Client: The target is a DUF4890 domain-containing protein from Flavobacteriaceae, and the binder is a nanobody.
Target sequence: MKKTISLIAFLVVTITSFAQSKSNWNEGRFERSKVYAEMAAKEFNLTKAQQEELYEMKVQHYEDQYEATQKFNKGEITKEEKKESNKKFGRYFNKLTGKNYKELKPFYDKVNKELAKLK
Starting nanobody, the first parent sequence: QVQLQESGGGLVMTGGSLRLSCAVSGRTDSIHSVAWFRQAPGKEREFVSGMLVEFDLTYSADSVKDRFTISRDKTKNTVYLQMNSLKPEDTAVYYCAADREGSGPLRSSGEPDAYWGQGTQVTVSS

Predicted structure:
């Protein structure tokens, strides 16, 4: 059953029109988060449990960024409030890796380059 | 060594709101995550929403993430679940649970080392 559901979902995504890309929630943030967590785990020698947690937190980070952008554009939150999810994720990632922002910049450059290949 | 006490449950109409509280006491400096679970009659306990408490990073089940918000008061050892736009299918006993580092985010009701509260009943009527 799970294989059949996964196959159907895959086929729907591959044949849907560009106008329906707004409903492709699982390709954007999930694939990007997977790449992010895999690259971080390799670079910083994360355990399996740490990698799985980072994946989940990165998915939520993308979702929070999207929701904050929508609220900001509607005037419902301030610019500082819009940045809050980035600050929270940053503190988490610094502690997870044991690195500060300066030390992480080469990783950010590498991961952003890879993520740009996904779309 | 860690104790959890839920409160704030009750009876509410469809479309209404409730805020649940989870008071965490004991060795709270060792807690990595706190999460809410729920169990409806005849169903298994299921994950609702969780938080990595040091970072205020949250994660929620897809079925509730547009309606439920987990938060905490940094000056208290209390985690909240704000439940809006409640539906009859949200009727359940709600439990908070806490876990220490090393297991990833608390999302499974079967986590063997998690601490659990006693639960608080939420009933959503038509």
């Amino acid at each position: 059953m799970k294989k059949t559901i996964s196959l159907i979902a895959f086929l729907v995504v591959t044949i849907t029109s560009f106008a329906q890309s707004k409903s492709n929630w699982n390709e954007g943030r999930f694939e990007r988060s997977k790449v992010y967590a895999e690259m971080a785990a390799k670079e910083f020698n994360l355990t399996k449990a740490q990698q799985e947690e980072l994946y989940e937190m990165k998915v939520q980070h993308y979702e929070d960024q999207y929701e904050a952008t929508q609220k900001f554009n509607k005037g419902e939150i301030t610019k500082e409030e819009k940045k809050e999810s980035n600050k929270k994720f940053g503190r988490y990632f610094n502690k997870l890796t044991g690195k500060n922002y300066k030390e992480l910049k080469p990783f950010y450059d590498k991961v952003n380059k890879e993520l740009a290949k996904l779309k | 060594q860690v104790q959890l006490q839920e409160s704030g449950g009750g009876l509410v109409m469809t479309g209404g709101s409730l805020r649940l509280s989870c008071a965490v006491s004991g060795r709270t400096d060792s807690i990595h995550s706190v999460a809410w679970f729920r169990q409806a009659p005849g169903k298994e306990r299921e994950f609702v929403s969780g938080m990595l408490v040091e970072f205020d990073l949250t994660y929620s089940a897809d079925s509730v993430k547009d309606r439920f918000t987990i938060s905490r008061d940094k000056t208290k050892n209390t985690v909240y679940l704000q439940m809006n736009s409640l539906k009859p299918e949200d009727t359940a006993v709600y439990y908070c649970a806490a876990d220490r580092e090393g297991s990833g985010p608390l999302r499974s009701s079967g986590e063997p080392d998690a601490y659990w509260g006693q639960g608080t009943q939420v009933t959503v009527s038509s």
Everything said here about structure and effect is what a structure prediction model expects, not a measurement, and real binding may differ. Residues are numbered sequentially along each chain. The first mutant is S103G/P105S, two swaps in CDR3. In the parent sequence, Ser103 has no steady contact with the target, while Pro105 rests against the target's Glu53. What happens?

Consultant: The predicted effect is positive, and this mutant becomes the parent sequence. Gly103 now makes a hydrogen bond to Glu53 through its backbone, and Ser105 makes one to the target's Glu56. One contact disappears elsewhere: the binder's Asp56 no longer sits against Lys88 of the target. A likely reason for the gain is that serine's hydroxyl can hydrogen-bond to an acidic residue, which proline's side chain cannot do. The swaps arrive together, so neither can be given the credit alone.

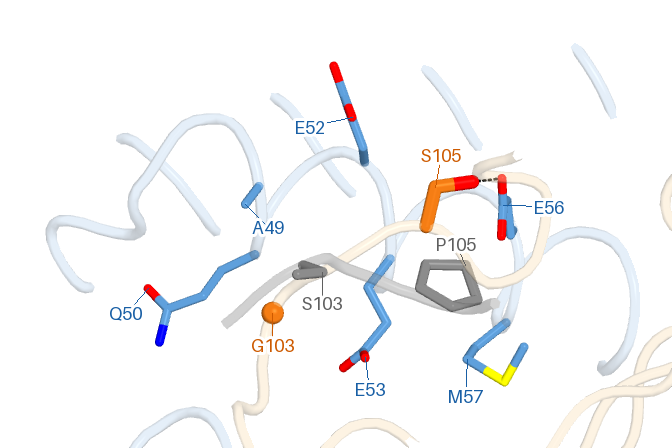
Close-up of S103G/P105S, with the old side chains in gray, the new ones in orange and the target's Ala49, Gln50, Glu52, Glu53, Glu56 and Met57 in blue. The close-ups each come from a single predicted structure, whose polar contacts are dashed; the discussion ignores those that don't recur across predictions.

Client: Next is T58S, in CDR2. Thr58 sits at the edge of the interface, with only a marginal contact to the target's Gln60. What does the smaller serine do?

Consultant: The predicted effect is neutral, so the parent sequence stays as it is. Ser58 has equally marginal contacts, now with Met57 and Gln60. Around it, the binder's Lys65 and Leu106 pick up contacts with the target, while His32 loses its packing against Glu53 and Tyr59 loses its packing against Met57. The likely reading is that a side chain with so little contact has little to give or lose, and that the shifts around it roughly cancel.

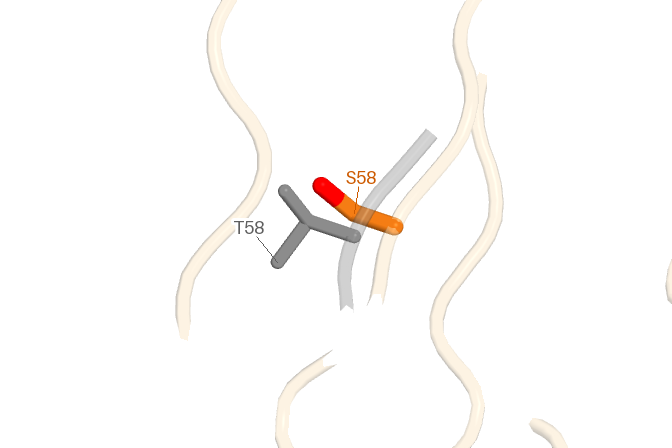
Close-up of T58S, where no target residue is close enough to be drawn.

Client: The L52H/G103M mutant changes two loops at once. Leu52, in CDR2, packs against Glu53, Met57 and Tyr92 of the target. Gly103, in CDR3, makes the backbone hydrogen bond to Glu53. How does the pair fare?

Consultant: Predicted affinity falls sharply, and the parent sequence is kept. The model no longer settles on a binding pose it trusts, so there are no new contacts to interpret. One plausible cause is that histidine is more polar than leucine and suits the greasy surface of Met57 and Tyr92 less well. But methionine also puts a bulky side chain where glycine had none, and nothing here separates the two.

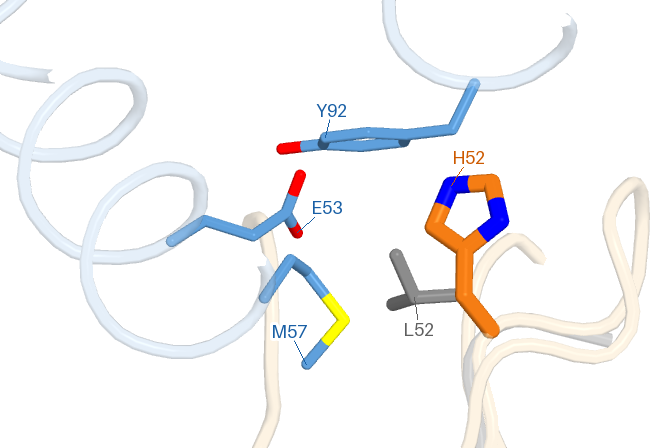
Close-up of L52H, laid onto the earlier pose, with the target's Glu53, Met57 and Tyr92.

Client: Now F55L/G104L. Phe55, in CDR2, lies against the target's Arg91, Tyr92 and Lys95. Gly104, in CDR3, comes only marginally close to Ala49 and Glu53. Both become leucine.

Consultant: The predicted effect is strongly negative, and the mutant is set aside. Again the model gives no reliable placement for the binder. Leucine is still hydrophobic but has no aromatic ring, and a ring may be what suits a patch made of an arginine, a tyrosine and a lysine. That remains a suspicion, since the extra bulk at position 104 could be to blame instead.

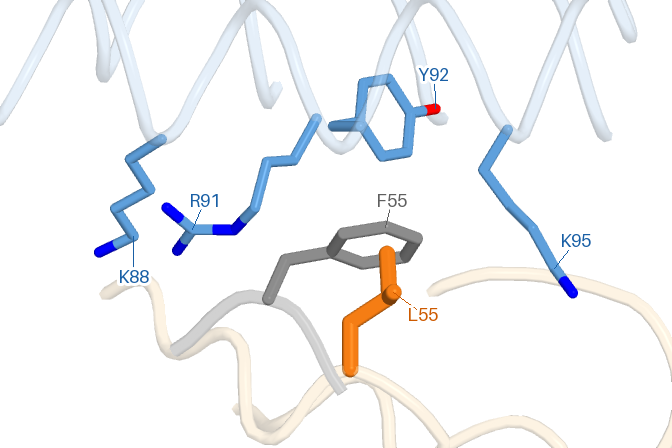
Close-up of F55L, with the target's Lys88, Arg91, Tyr92 and Lys95.

Client: F55L returns with a different partner in F55L/Y59N. Tyr59 is also in CDR2, and in the parent sequence it packs against Glu56 and Met57 of the target. Does the new pairing change the picture?

Consultant: No, predicted affinity again drops by a large margin, and the parent sequence stands. No trustworthy pose emerges here either. F55L has now been part of two heavy losses, which deepens the suspicion about losing the ring without proving it. Asparagine is a second candidate, because it is smaller and more polar than tyrosine and probably covers Met57 poorly.

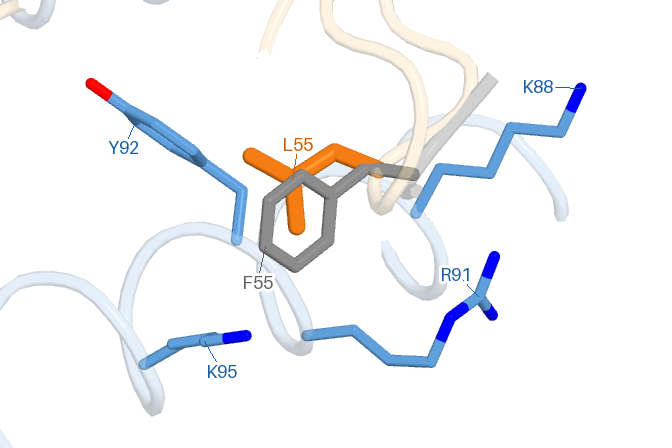
Close-up of F55L, laid onto the earlier pose, with the target's Lys88, Arg91, Tyr92 and Lys95.

Client: Y59K tests position 59 alone. Tyr59 still packs against Glu56 and Met57, and lysine would bring a positive charge close to that glutamate. What does the model expect?

Consultant: The predicted effect is negative, though not as severe as in the last few mutants, and the parent sequence is retained. Lys59 does form a salt bridge with Glu56, but its contact with Met57 is gone and the whole pose shifts. Phe55 moves onto Met57 and Lys88, Glu54 loses its contact with Lys95, and Leu57 lets go of Lys88 and Tyr92. It seems that one new charge pair does not make up for the hydrophobic contact and the arrangement that came with it.

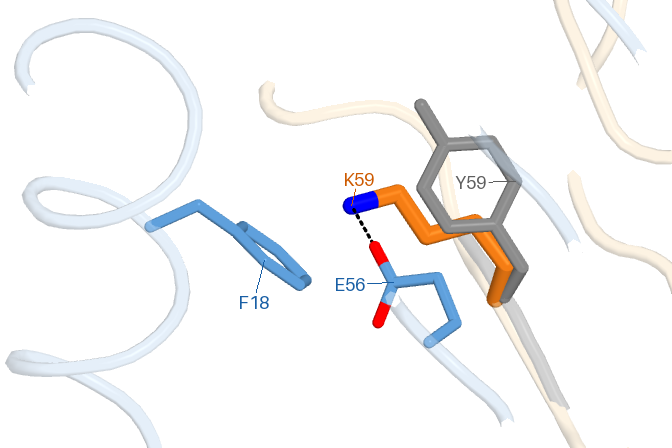
Close-up of Y59K, with the old binder laid onto the new pose and the target's Phe18 and Glu56.

Client: In F55Y/D99A, Phe55 keeps an aromatic ring but gains a hydroxyl. It packs against Arg91, Tyr92 and Lys95. Asp99, in CDR3, has no steady contact with the target. Which way does this go?

Consultant: Predicted affinity rises, and the mutant becomes the new parent sequence. Tyr55 keeps all three of the old packing contacts, and its backbone now hydrogen-bonds to Arg91. Ala99 touches nothing on the target, just like the aspartate before it. Nearby, Tyr59 trades its contact with Glu56 for one with Gln60, and the binder's Asp66 ends up near the target's Glu67, a pairing of like charges that should be slightly unfavorable. Keeping the ring probably preserves the packing, but the contacts do not show how much of the gain belongs to either swap.

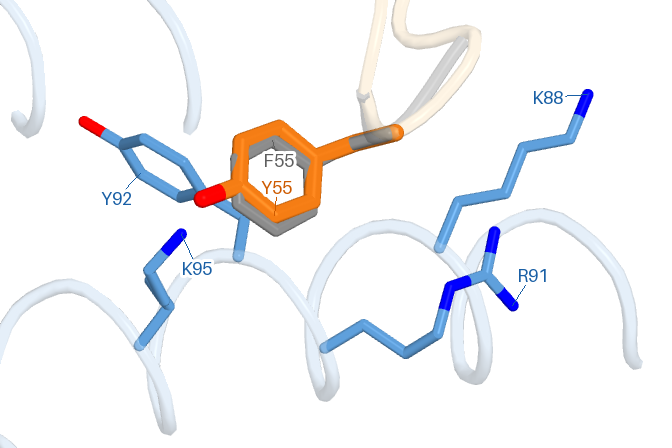
Close-up of F55Y, with the target's Lys88, Arg91, Tyr92 and Lys95.

Client: L57S/R107H comes next. Leu57, in CDR2, packs against Met57, Lys88 and Tyr92 of the target. Arg107, in CDR3, lies along Glu56.

Consultant: The predicted effect is strongly negative, and the parent sequence does not change. The model loses confidence in where the nanobody sits. Serine is small and polar, so it likely leaves Met57 and Tyr92 poorly covered. Histidine is also a weaker partner for a glutamate than arginine, being less reliably charged. Either change could matter, and the mutant cannot say which.

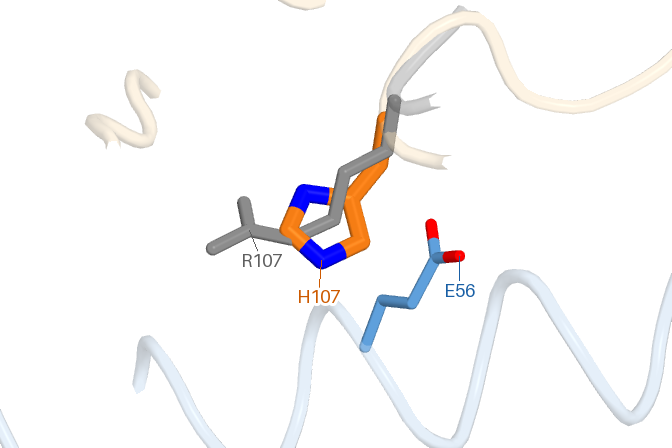
Close-up of R107H, laid onto the earlier pose, with the target's Glu56.

Client: S105R is a single swap in CDR3. Ser105 holds a hydrogen bond to the target's Glu56, and arginine carries a charge opposite to that glutamate's. Is that an advantage?

Consultant: Not according to the model: predicted affinity falls by a wide margin, and Ser105 stays. Arg105 finds no steady partner on the target, the pose shifts, and the backbone hydrogen bond from Tyr55 to Arg91 is lost. Arginine is far larger than serine, so the likeliest explanation is that its bulk does not fit here, whatever its charge might offer.

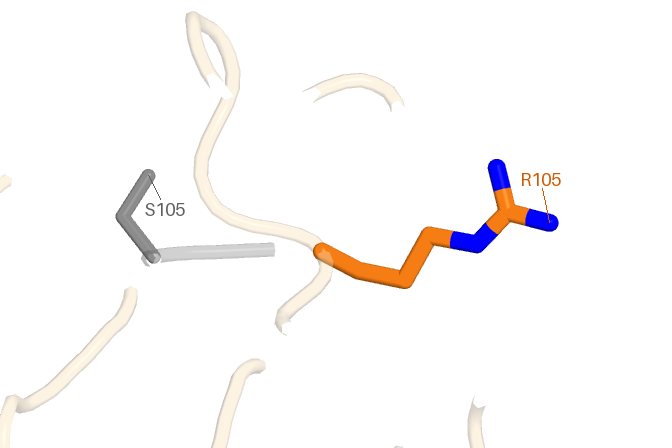
Close-up of S105R, with the old binder laid onto the new pose and no target residue close enough to be drawn.

Client: Then Y55L/Y59E, both in CDR2. Tyr55 packs against Arg91, Tyr92 and Lys95 and hydrogen-bonds to Arg91 through its backbone. Tyr59 packs against Met57 and Gln60.

Consultant: The predicted effect is negative and large, so the parent sequence remains. No dependable pose is found. Leucine removes the ring at position 55, while glutamate puts a negative charge against Met57, where a hydrophobic side chain would be more at home. Both are plausible causes, and they cannot be told apart here.

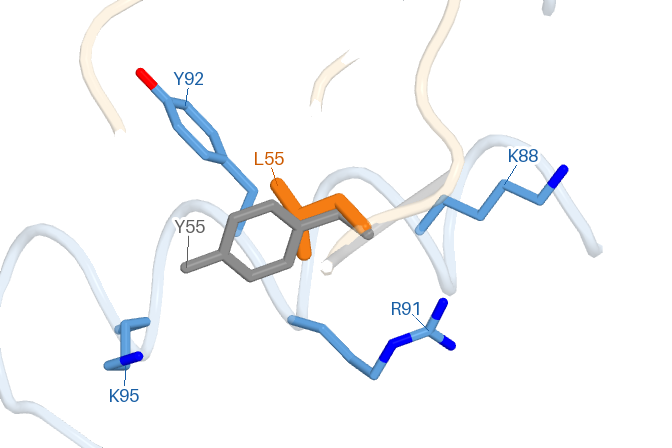
Close-up of Y55L, laid onto the earlier pose, with the target's Lys88, Arg91, Tyr92 and Lys95.

Client: Y59D/G104N keeps Tyr55. Tyr59 has the same contacts with Met57 and Gln60, and Gly104 only grazes Glu53. What is the result?

Consultant: Predicted affinity falls heavily, and the parent sequence is unchanged. Once more the model cannot place the binder with confidence. Aspartate is short and charged, a poor substitute for tyrosine's broad contact with Met57. Still, asparagine at position 104 is a change in its own right and may share the blame.

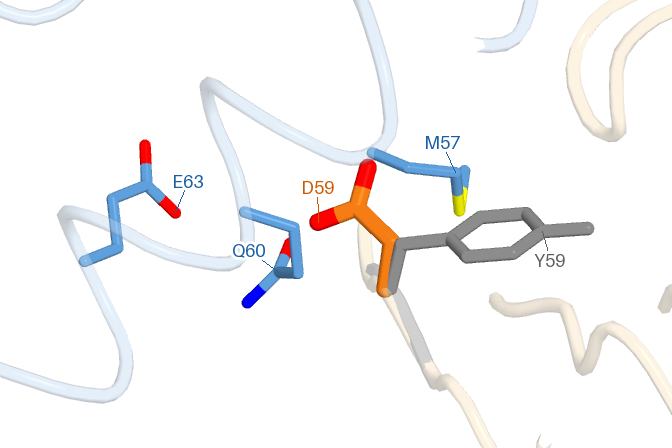
Close-up of Y59D, laid onto the earlier pose, with the target's Met57, Gln60 and Glu63.

Client: Y55A changes position 55 by itself. Tyr55 has its packing against Arg91, Tyr92 and Lys95, plus the backbone hydrogen bond to Arg91. What is left with alanine?

Consultant: Very little: the predicted effect is strongly negative, and Tyr55 is kept. The nanobody takes up a different pose, in which Ala55 rests against Glu53 instead. With no partner swap to confuse matters, the loss traces to this position. Alanine is probably too small to replace the surface that the ring covers.

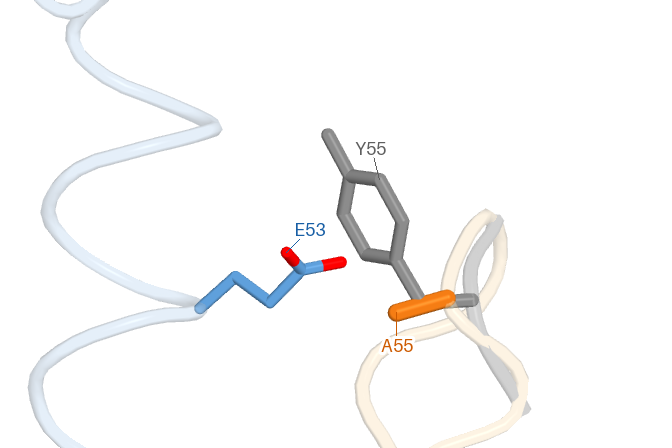
Close-up of Y55A, with the old binder laid onto the new pose and the target's Glu53.

Client: Y55P is another single swap at the same place, with the same contacts at stake. Does proline do any differently?

Consultant: It also costs a great deal of predicted affinity, and the parent sequence holds. This time there is no confident placement at all. Proline lacks the aromatic ring, and its rigid backbone may also disturb the loop. Together with Y55A, this makes the case for an aromatic residue at position 55 much firmer.

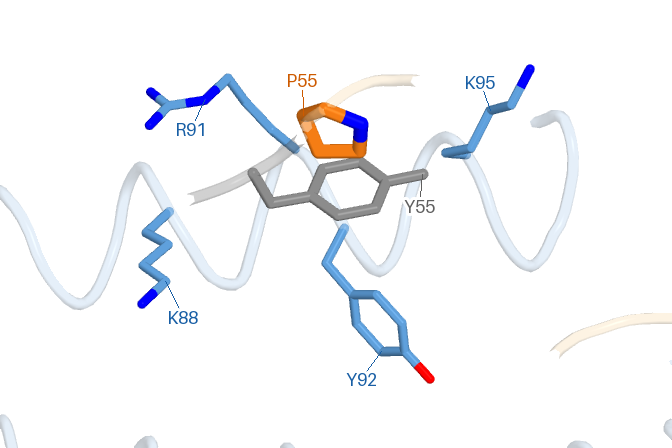
Close-up of Y55P, with the target's Lys88, Arg91, Tyr92 and Lys95.

Client: Y59L goes back to position 59 alone. Tyr59 packs against Met57 and Gln60, and leucine is hydrophobic but has no ring or hydroxyl.

Consultant: The predicted effect is positive, and Y59L joins the parent sequence. Leu59 keeps both contacts. Elsewhere, Leu57 gains a contact with Phe89, the backbone of Leu106 hydrogen-bonds to Glu56, and the like charges of Asp66 and Glu67 are no longer close. Leucine probably suits Met57 because both are hydrophobic, so this position does not seem to need a ring.

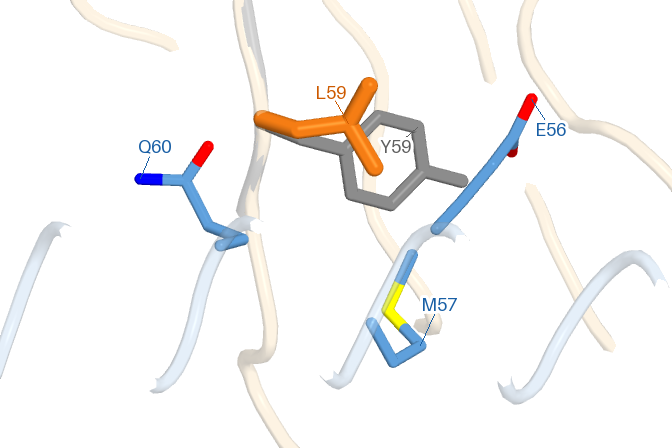
Close-up of Y59L, with the old binder laid onto the new pose and the target's Glu56, Met57 and Gln60.

Client: And L52Y/R107T? Leu52 packs against Glu53, Met57 and Tyr92, and Arg107 lies along Glu56.

Consultant: Predicted affinity falls steeply, and the parent sequence is kept. The model offers no pose to rely on. Tyrosine is larger than leucine and may not fit the same space, while threonine gives up arginine's positive charge beside Glu56. The two effects stay entangled.

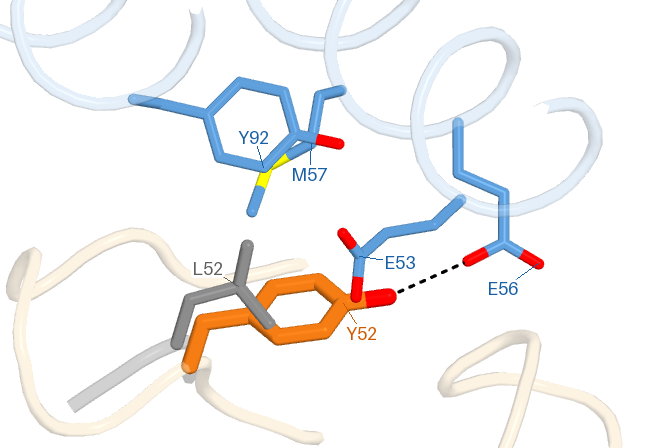
Close-up of L52Y, with the target's Glu53, Glu56, Met57 and Tyr92.

Client: Those are all the mutants. Which sequence comes out best?

Consultant: The parent sequence as it now stands, carrying S103G/P105S, F55Y/D99A and Y59L. Its predicted affinity is far above that of the starting nanobody, and the model is confident in its interface.
Final nanobody: QVQLQESGGGLVMTGGSLRLSCAVSGRTDSIHSVAWFRQAPGKEREFVSGMLVEYDLTLSADSVKDRFTISRDKTKNTVYLQMNSLKPEDTAVYYCAAAREGGGSLRSSGEPDAYWGQGTQVTVSS

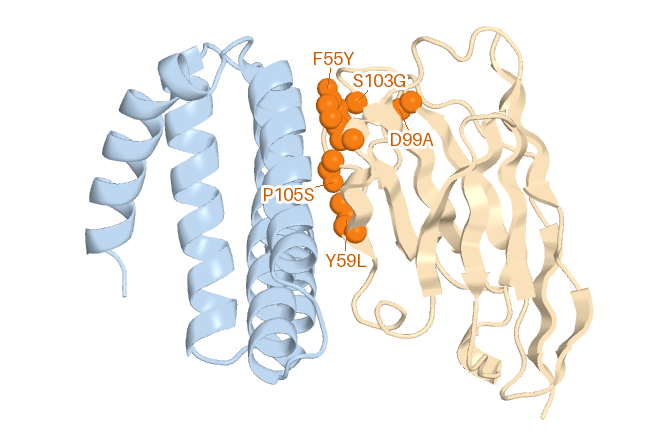
The whole final complex, with the target in pale blue, the binder in pale orange and the side chains that differ from the start as orange spheres.

Client: What does this target want from a binder, then?

Consultant: The predictions favor a hydrophobic CDR2 flanked by polar and charged contacts. Position 55 needs an aromatic side chain against Arg91, Tyr92 and Lys95: phenylalanine and tyrosine both hold there, while alanine and proline each fail alone. Position 59 wants a hydrophobic residue over Met57 and Gln60. Leucine does better than tyrosine, lysine does worse, and the acidic and asparagine versions fail, though only in company. Leucine looks right at positions 52 and 57, facing Met57 and Tyr92, but every swap there came with another. At the edge, Glu54 pairs with Lys95.

The target's Glu53 and Glu56 call for hydrogen-bonding or positively charged partners. His32 serves Glu53, while Ser105, Arg107 and the backbone of Leu106 serve Glu56. Position 105 should stay small, since arginine fails there despite its charge. Replacing Arg107, or adding side chains at glycines 103 and 104, has only been seen in losing pairs, so caution is sensible but the cause is open. The thing to avoid above all is giving up CDR2's hydrophobic contacts in the hope that one new charge will pay for them.